# Antibody Fv Mutations at the Interface with a DUF4332 Domain-Containing Protein

The site on this DUF4332 domain-containing protein, from unclassified Chloroflexota, poses a mixed chemical problem. A largely nonpolar stretch of helix runs into a loop with exposed backbone, and arginines flank both. A binder has to cover the nonpolar surface while accommodating the polar groups around it.

Target sequence: MDGLDRLPPRAGGSAAADVRIRALAVWPGLDRKKLARTCGDPVRVARLVERRTALPRESIIGILEGRS

Starting Fv: VH: EVQLVESGGGLIQPGGSLRLSCAASGLTFSRSAFSWVRQAPGKGLEWVSVILDPSFIKYADSVKGRFTISRDNSKNTLYLQMNSLRAEDTAVYYCARFLGPSVSWGQGTLVTVSS VL: DIQMTQSPSSLSASVGDRVTITCQASQDIDNSVNWYQQKPGKAPKLLIYDADKLQTGVPSRFSGSGSGTDFTFTISSLQPEDIATYYCQQMYPQPVTFGQGTRLEIK

This is the structural model for those sequences.
């Protein structure tokens, strides 16, 4: 329906923070198929967004995990 | 079907305050980021603010310190608290969700700031 | 923040003409561009996403192209109902920003 429900379940199963949701909030033009294939792994998601920002990887992961 | 409906616009004097609301349906509200975008009469679209959660909120420089974006996930509602209003804040205010090809806009609510 | 510079600001053309509008981004934004049509009193309507992909239900006379910093929106054969203002929008990072708009009129 709205597209967010179509992301496959993330590895590890926690509902507390799906980093793919945060990635789409910050970088709304991310390819959703590539994002789905990360399975919610913050390092794999960070690799997708590294080209879109000058931020260091640790800062990207902080954004993805809600640490600011 | 995704629906976004703004309310709370009106006529206010400079220096006054208004709170805009955006009621959302047909989407997973708690997992979405939401934006406010405004359009002054006869002018272009201007991004105002975005919220995902307390750790990710951003504002346009023109509204920082005066506007506060917030959300109530239990009510599927987005808010914009506008304080210290100025004539240049006169605009139609849209709520929107930008999510790749899944773009939704409300129909807008007019805020007029005039003496 | 990424600035989108759209041109022209206004354009007058005849029915059947090919119409071209451009946007330039202040940095490389890959293909992360949307194009919108807005008619008076209405919210913007998405026509093109990811620079060149046609949204469902949008007539095929509308198209987009470009990547990096230079983007083009085209109406292949202008129709009377295409009178509107058109905007580009970058979707690369927040804040998502808009071009200044192009007001399209028919001669």
């Amino acid at each position: 329906m709205d597209g967010l429900d179509r992301l496959p379940p993330r590895a590890g199963g926690s509902a507390a923070a799906d980093v793919r949701i945060r990635a789409l909030a910050v970088w709304p033009g991310l390819d959703r198929k590539k994002l789905a294939r990360t399975c919610g792994d913050p390092v794999r998601v960070a690799r997708l967004v590294e080209r879109r920002t000058a931020l260091p990887r640790e800062s990207i992961i902080g954004i993805l995990e809600g640490r600011s | 079907e995704v629906q976004l409906v703004e309310s709370g616009g009106g006529l206010i004097q400079p220096g006054g305050s208004l709170r805009l609301s955006c009621a959302a349906s047909g989407l997973t509200f708690s997992r979405s980021a939401f934006s406010w975008v405004r359009q002054a009469p006869g002018k272009g679209l201007e991004w105002v603010s975005v919220i995902l959660d307390p750790s990710f909120i951003k504002y346009a420089d023109s509204v920082k310190g005066r506007f506060t974006i917030s959300r109530d996930n239990s009510k599927n509602t987005l808010y914009l608290q506008m304080n210290s209003l100025r004539a240049e804040d006169t605009a139609v205010y849209y709520c929107a969700r930008f999510l790749g090809p899944s773009v939704s806009w409300g129909q807008g609510t007019l805020v007029t700031v005039s003496s | 923040d990424i600035q989108m510079t759209q041109s022209p600001s206004s354009l007058s053309a005849s029915v059947g003409d090919r119409v071209t509008i451009t946007c330039q981004a202040s940095q490389d934004i890959d293909n992360s561009v949307n194009w919108y049509q807005q008619k008076p009193g209405k919210a913007p309507k998405l026509l093109i996403y990811d620079a060149d992909k046609l949204q469902t239900g949008v007539p095929s006379r509308f198209s987009g192209s470009g990547s990096g910093t230079d983007f083009t929106f085209t109406i292949s054969s202008l129709q009377p109902e295409d009178i509107a203002t058109y905007y580009c929008q970058q979707m690369y990072p927040q804040p998502v920003t808009f071009g200044q708009g192009t007001r399209l009129e028919i001669k």

All structures and outcomes here come from computation, and none from measurement. Binder residues carry the prefix HC (heavy chain) or LC (light chain), and unprefixed residues belong to the target. Numbering is sequential along each chain. Each mutant is compared with the parent sequence, meaning the best design up to that point.

## CDR-H1 and the nonpolar surface

Mutant 1 combines HC Leu27Arg, HC Arg31Glu and LC Val96Leu. The original residues respectively graze Asp2, lie against Ile21 and rest on Pro28. The model suggests that these mutations leave affinity higher than before, and this becomes the parent sequence.

HC Glu31 and LC Leu96 keep the same partners, while HC Arg27 grazes Asp5. The pose shifts, pairing LC Asp50 with Arg32 and bringing HC Phe56 onto Ile63, though some Asp2 and Ala25 contacts disappear. Leucine may cover Pro28 more fully, but no mutation is tested alone.

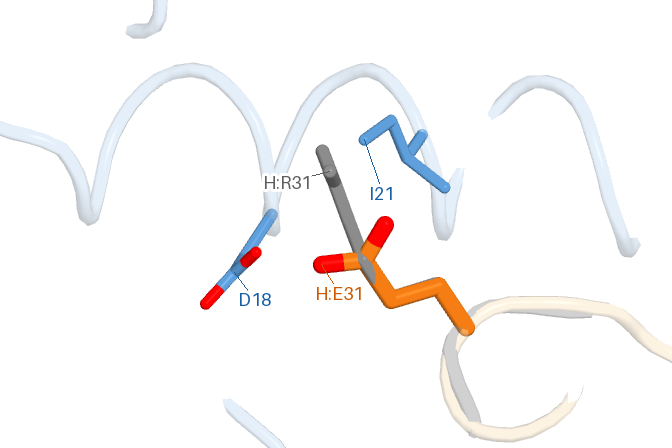
HC Arg31Glu near Asp18 and Ile21, with the old binder laid onto the new pose, the old side chain gray, the new one orange and target residues blue. In every panel, a dashed line is a polar contact in that particular model; the discussion ignores those that don't recur across predictions.

## CDR-H3 and CDR-L3 at the helix end

Mutant 2 carries HC Ser102Arg and LC Gln94Pro. The serine hydrogen-bonds to Asp2, and the glutamine lies against Val26 and bonds to its backbone. As a result of these mutations, much predicted affinity is lost.

The arginine finds no lasting partner, the proline only brushes Val26 and Trp27, and HC Leu99 leaves Leu4 and Leu24. Proline cannot donate a hydrogen bond, and in this background nothing appears to compensate.

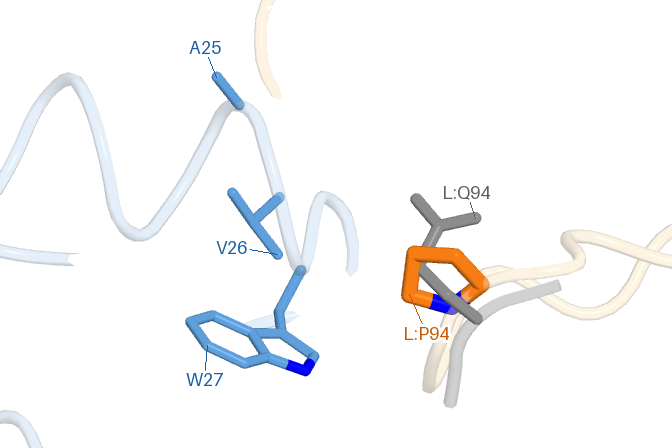
LC Gln94Pro beside Ala25, Val26 and Trp27.

Mutant 3 repeats HC Ser102Arg and LC Gln94Pro and adds HC Phe98Gln, replacing a ring in marginal contact with Leu24, Ala25 and Pro28. Against the target, it is predicted to perform far worse than the parent sequence. No reliable pose emerges, so the result shows only that the glutamine does not rescue the pair.

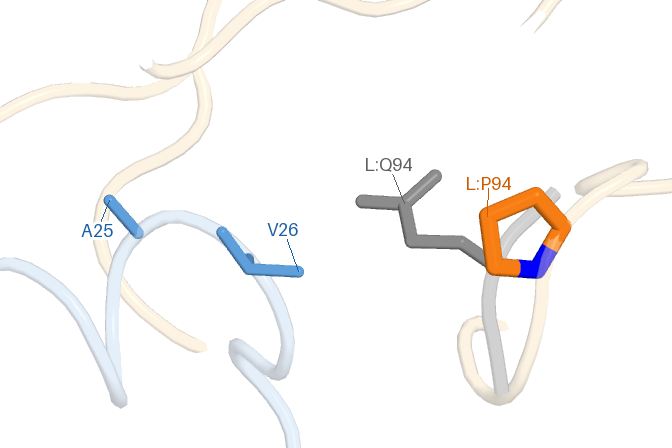
LC Gln94Pro near Ala25 and Val26, laid onto the parent pose.

Mutant 4 pairs HC Phe98Gln with HC Leu99Asp, which replaces a leucine resting against Leu4 and Leu24. The computed verdict is a loss.

In a shifted pose, HC Gln98 hydrogen-bonds to the backbone of Leu24 and Ala25 and meets Pro28, but HC Asp99 has no stable partner. The lost nonpolar packing may outweigh the new polar contacts here.

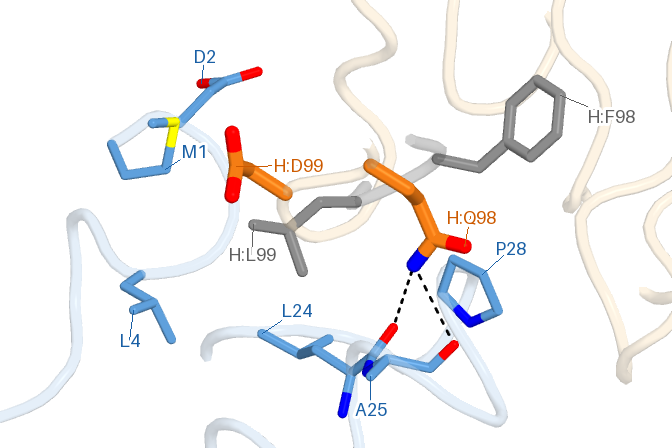
HC Leu99Asp and HC Phe98Gln with Leu4, Leu24, Ala25 and Pro28.

Mutant 5 pairs HC Phe98Gln with LC Pro93Thr, which replaces a proline that skims Trp27 and Arg52. The model suggests that affinity ends up higher than before, and both mutations are carried forward.

LC Thr93 hydrogen-bonds to Trp27, while HC Gln98 bonds to the Leu24 backbone and sits against Pro28. As the pose shifts, LC Asp30 gains a salt bridge to Arg52 and HC Leu99 loses its packing. The threonine hydroxyl is a plausible contributor, since mutant 4 also has the glutamine and that bridge, but its effect is not isolated.

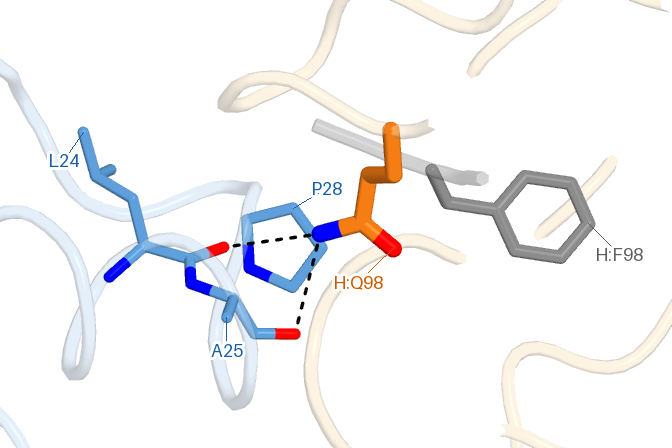
HC Phe98Gln beside Leu24, Ala25 and Pro28.

## The Trp27–Arg32 segment and its surroundings

Mutant 6 introduces HC Glu31Phe, HC Pro101His and LC Asn31Thr. The glutamate contacts Ile21, the proline lies against Leu4 and Arg32, and the asparagine grazes Gly29. These mutations result in a large loss of predicted affinity.

The phenylalanine stays on Ile21, the histidine meets Gly29, and the threonine makes no persistent contact. The pose moves, separating LC Asp30 from Arg51 and LC Asp50 from Arg32. Those broken salt bridges probably contribute.

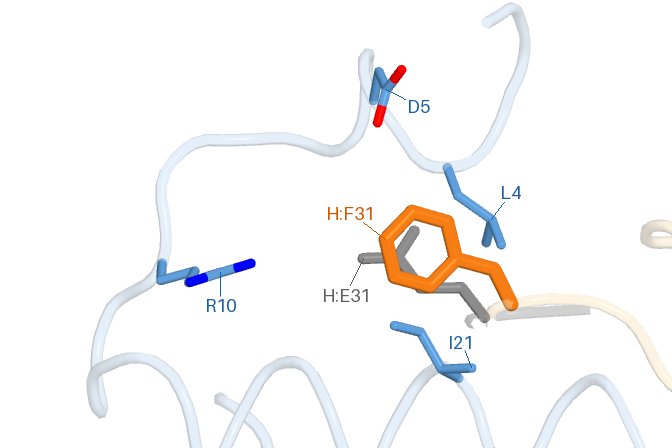
HC Glu31Phe among Leu4, Asp5, Arg10 and Ile21.

Mutant 7 combines HC Gln98Trp, LC Met91Glu, LC Tyr92Leu and LC Thr93Phe. The old residues hydrogen-bond, through side chain or backbone, to Leu24, Gly29, Arg52 and Trp27 respectively. In the prediction, it performs far worse than the parent sequence. The complex cannot be placed with confidence, although burying a carboxylate where methionine covered Pro28 could be costly.

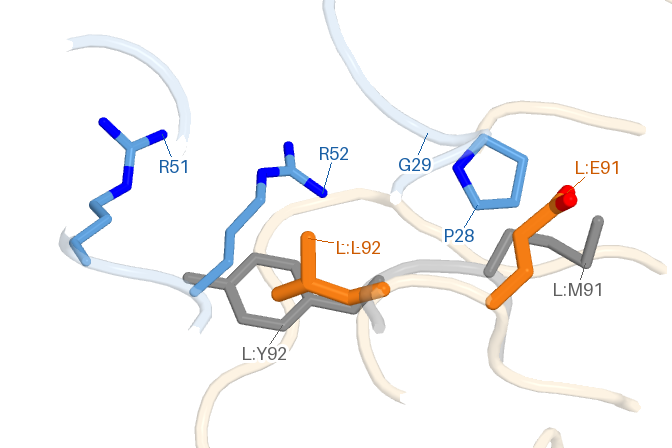
LC Met91Glu and LC Tyr92Leu on the parent pose, with Pro28, Gly29, Arg51 and Arg52.

Mutant 8 carries HC Leu99His, LC Asp30Tyr, LC Met91Trp and LC Gln94Phe. The leucine now only brushes Asp5, the aspartate bridges Arg51 and Arg52, the methionine covers Pro28, and the glutamine contacts Ala25 and Val26. The modelled verdict is a large loss. With no dependable pose, lost charge pairing and crowding by aromatic rings remain conjectures.

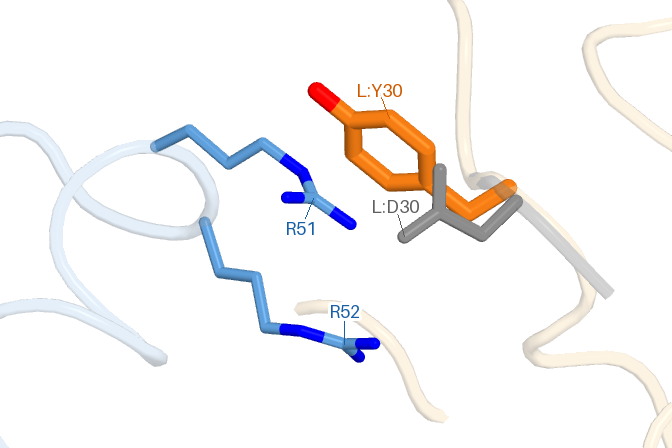
LC Asp30Tyr on the parent pose, beside Arg51 and Arg52.

Mutant 9 introduces HC Arg27Lys, HC Ser102Gly, LC Tyr92Phe and LC Thr93Val. The arginine has no stable partner, the serine touches Leu4, the tyrosine lies along Arg52 and bonds to it through its own backbone, and the threonine bonds to Trp27. The model suggests that affinity is lower than before.

The lysine and glycine make no lasting contact. The phenylalanine and valine still touch Arg52 and Trp27 but without hydrogen bonds, and LC Asp30 releases Arg51. Similar shape seems insufficient here without the polar interactions.

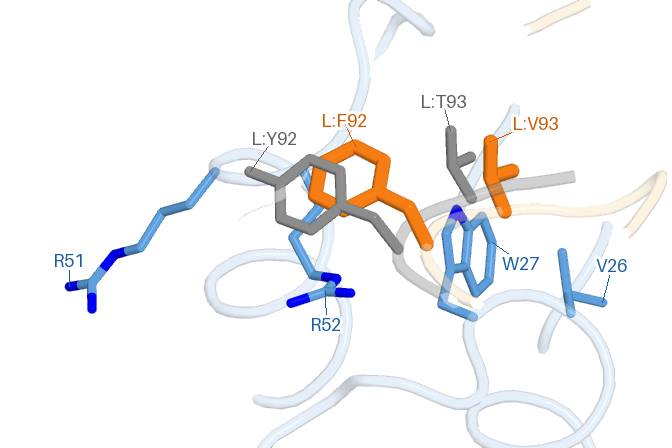
LC Tyr92Phe and LC Thr93Val with Val26, Trp27, Arg51 and Arg52.

## The target's N terminus and the Ile21–Val26 helix

Mutant 10 combines HC Leu99Asp, HC Ser102Arg, LC Gln55Glu and LC Gln94Pro. The leucine grazes Asp5, the serine touches Leu4, and LC Gln55 skims Asp2 and Leu4. LC Gln94 bonds to the Ala25 backbone and rests on Val26. As a result of these mutations, predicted affinity is gained, and this becomes the parent sequence.

HC Arg102 forms a salt bridge with Asp2 and LC Pro94 sits against Val26, while neither new acid has a steady partner. LC Ser32 and LC Thr93 gain bonds to the backbone of Gly29 and Arg52 respectively, though HC Glu31 and HC Gln98 lose contacts.

Three of these mutations appeared in mutants that fared worse, so context seems to matter. HC Leu99 has already lost its packing, and the neighboring LC Thr93 may help the loop accept proline. LC Gln55Glu could also contribute.

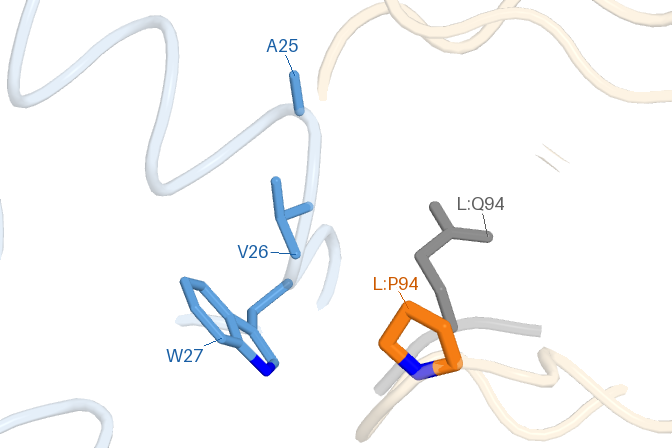
LC Gln94Pro with Ala25, Val26 and Trp27.

Mutant 11 carries HC Ala33Tyr and HC Gly100Gln. The alanine sits against Ala25, and the glycine lightly touches Leu24 and Pro28. It is predicted to perform far worse than the parent sequence. No trustworthy pose results, possibly because these positions lack room for larger side chains.

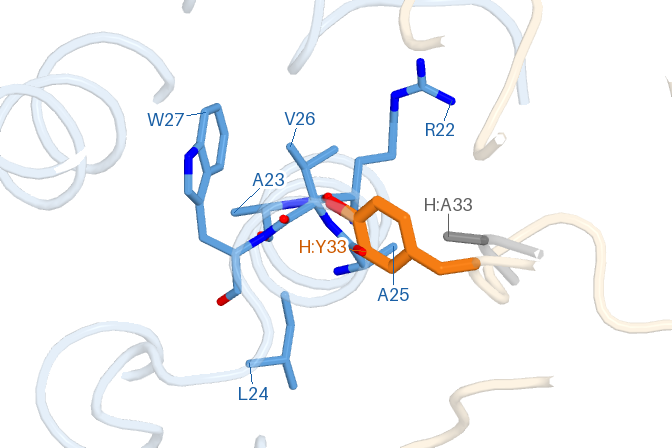
HC Ala33Tyr on the parent pose, alongside Arg22 through Trp27.

## The flanking arginines

Mutant 12 pairs HC Gly100Arg with LC Asp50Ser, replacing the same glycine and the salt-bridge partner of Arg32. The computed verdict is a large loss. The new contacts are uncertain, but both mutations make the binder more positive, which may be unfavorable near Arg32.

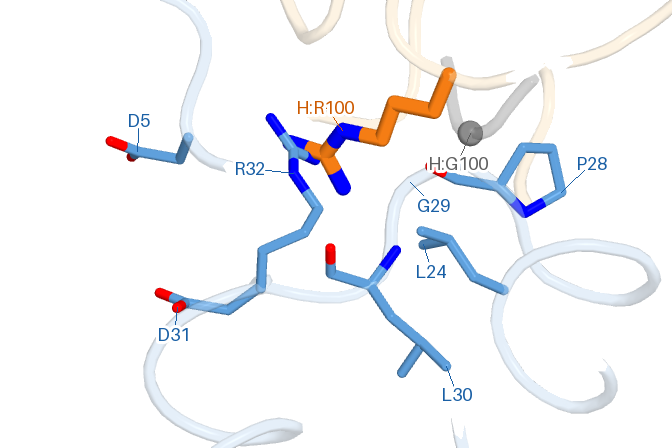
HC Gly100Arg on the parent pose, near Leu24, Pro28 and Arg32.

Mutant 13 introduces HC Ser55Pro, LC Asp28Arg, LC Ser32Phe and LC Thr56Ile. HC Ser55 brushes Arg22 and Ile63, the aspartate grazes Arg51, LC Ser32 hydrogen-bonds to Gly29 and Arg52, and the threonine has no regular partner. The model suggests that affinity is left far lower than before. It offers no reliable pose, but removing the LC Ser32 hydroxyl and placing positive charge near Arg51 are plausible causes.

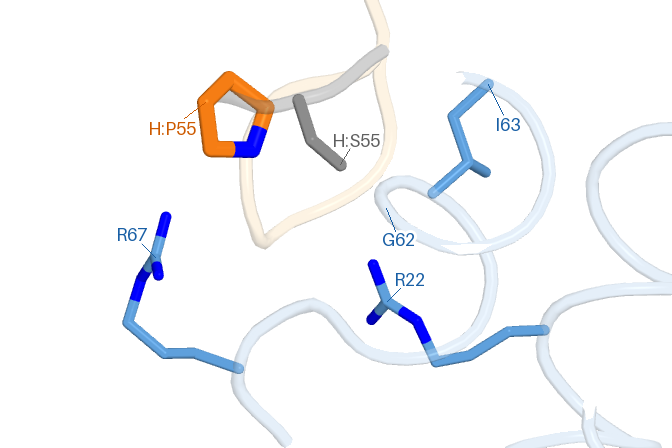
HC Ser55Pro on the parent pose, near Arg22, Gly62, Ile63 and Arg67.

Mutant 14 combines HC Phe56Tyr and LC Tyr92Arg. The phenylalanine covers Val26 and Ile63, while LC Tyr92 lies along Arg52 and bonds to the Arg51 backbone. With these mutations, much of the expected affinity is lost. The pose is uncertain, but the new arginine may repel Arg51 and Arg52, and the added hydroxyl may fit poorly on a nonpolar patch.

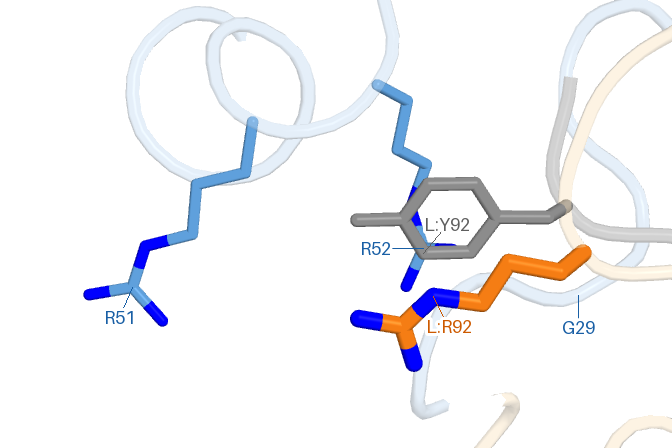
LC Tyr92Arg with Gly29, Arg51 and Arg52.

Mutant 15 carries HC Pro101Asp, HC Arg102Tyr and LC Tyr92Trp. The old residues respectively rest on Arg32, pair with Asp2, and engage Arg51 and Arg52. In the model, it performs worse than the parent sequence.

HC Asp101 forms salt bridges with Arg6 and Arg32, and LC Trp92 lies against Arg51 and Arg52. However, HC Tyr102 has no lasting partner, and LC Asp30 loses Arg52. The new charge pairs apparently do not repay what is removed.

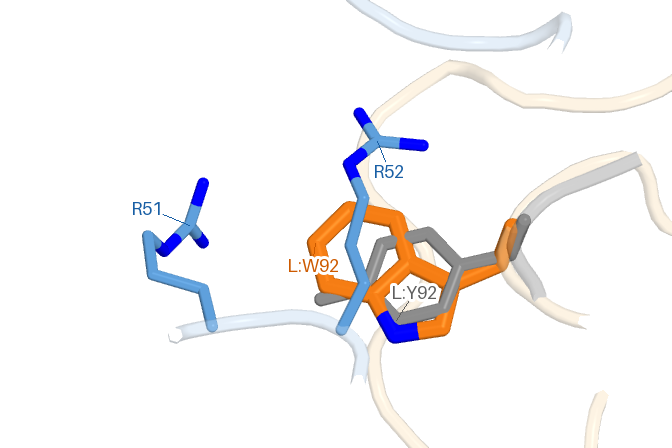
LC Tyr92Trp beside Arg51 and Arg52.

## Asp2 and Trp27

Mutant 16 introduces HC Arg102Ser, LC Met91Ile and LC Thr93Ile. The arginine pairs with Asp2, the methionine covers Pro28 and shares a backbone hydrogen bond with Gly29, and the threonine bonds to Trp27 and the Arg52 backbone. The predicted verdict is a large loss. No dependable structure is available to divide the cost among the mutations.

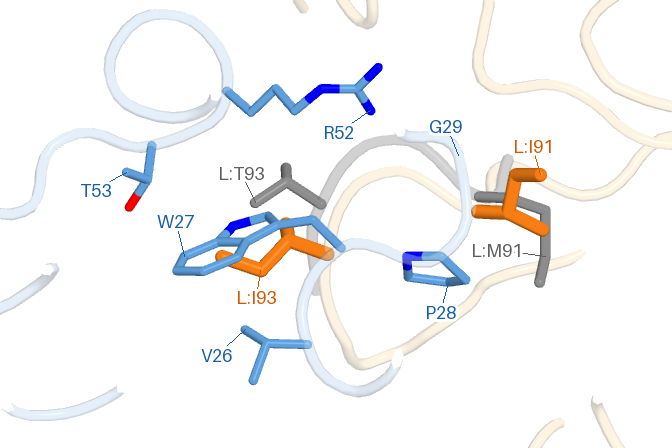
LC Met91Ile and LC Thr93Ile with Trp27, Pro28, Gly29 and Arg52.

Mutant 17 carries only HC Arg102Ser and LC Thr93Ile, replacing the same partners of Asp2 and Trp27. The model suggests that affinity is far lower than before, again without a reliable pose. The drop therefore does not require LC Met91Ile. Because earlier parents tolerate HC Ser102, loss of the threonine hydroxyl is the stronger suspect, although those backgrounds differ.

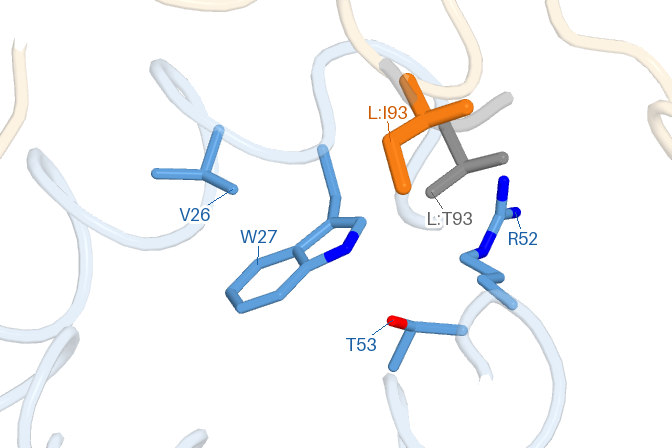
LC Thr93Ile with Val26, Trp27, Arg52 and Thr53.

## The whole interface

Mutant 10 is the best design overall, with a confidently modelled interface and a far better predicted result than the starting Fv. It retains HC Leu27Arg, HC Arg31Glu, HC Phe98Gln, HC Leu99Asp, HC Ser102Arg, LC Gln55Glu, LC Pro93Thr, LC Gln94Pro and LC Val96Leu.

Final Fv: VH: EVQLVESGGGLIQPGGSLRLSCAASGRTFSESAFSWVRQAPGKGLEWVSVILDPSFIKYADSVKGRFTISRDNSKNTLYLQMNSLRAEDTAVYYCARQDGPRVSWGQGTLVTVSS VL: DIQMTQSPSSLSASVGDRVTITCQASQDIDNSVNWYQQKPGKAPKLLIYDADKLETGVPSRFSGSGSGTDFTFTISSLQPEDIATYYCQQMYTPPLTFGQGTRLEIK

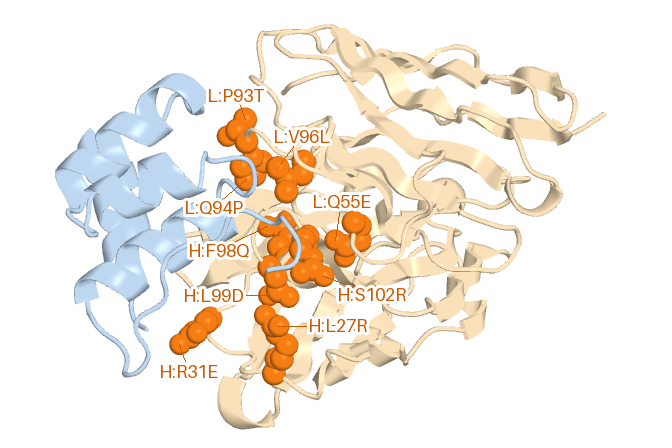
The final complex, with the target pale blue, the binder pale orange and side chains that differ from the start as orange spheres.

The predictions favor close nonpolar cover at the center of the site: HC Ala33 and HC Leu52 on Ala25, HC Phe56 and LC Pro94 on Val26, and LC Met91 and LC Leu96 on Pro28. Alongside these, they favor hydrogen-bonding side chains at LC Thr93, LC Ser32 and HC Gln98, with the aromatic LC Tyr92 along Arg52. At the edges they favor opposite charges: LC Asp30 for Arg51 and Arg52, LC Asp50 for Arg32, HC Asp53 for Arg22, and HC Arg102 for Asp2.

They disfavor bulky replacements for HC Ala33, HC Gly100 or LC Ser32, nonpolar replacements for LC Thr93, and added positive charge facing the target's arginines. These preferences are inferred from grouped mutations, and some depend on background: HC Arg102 and LC Pro94 are favored only in a sequence that also carries LC Thr93, HC Asp99 and LC Glu55.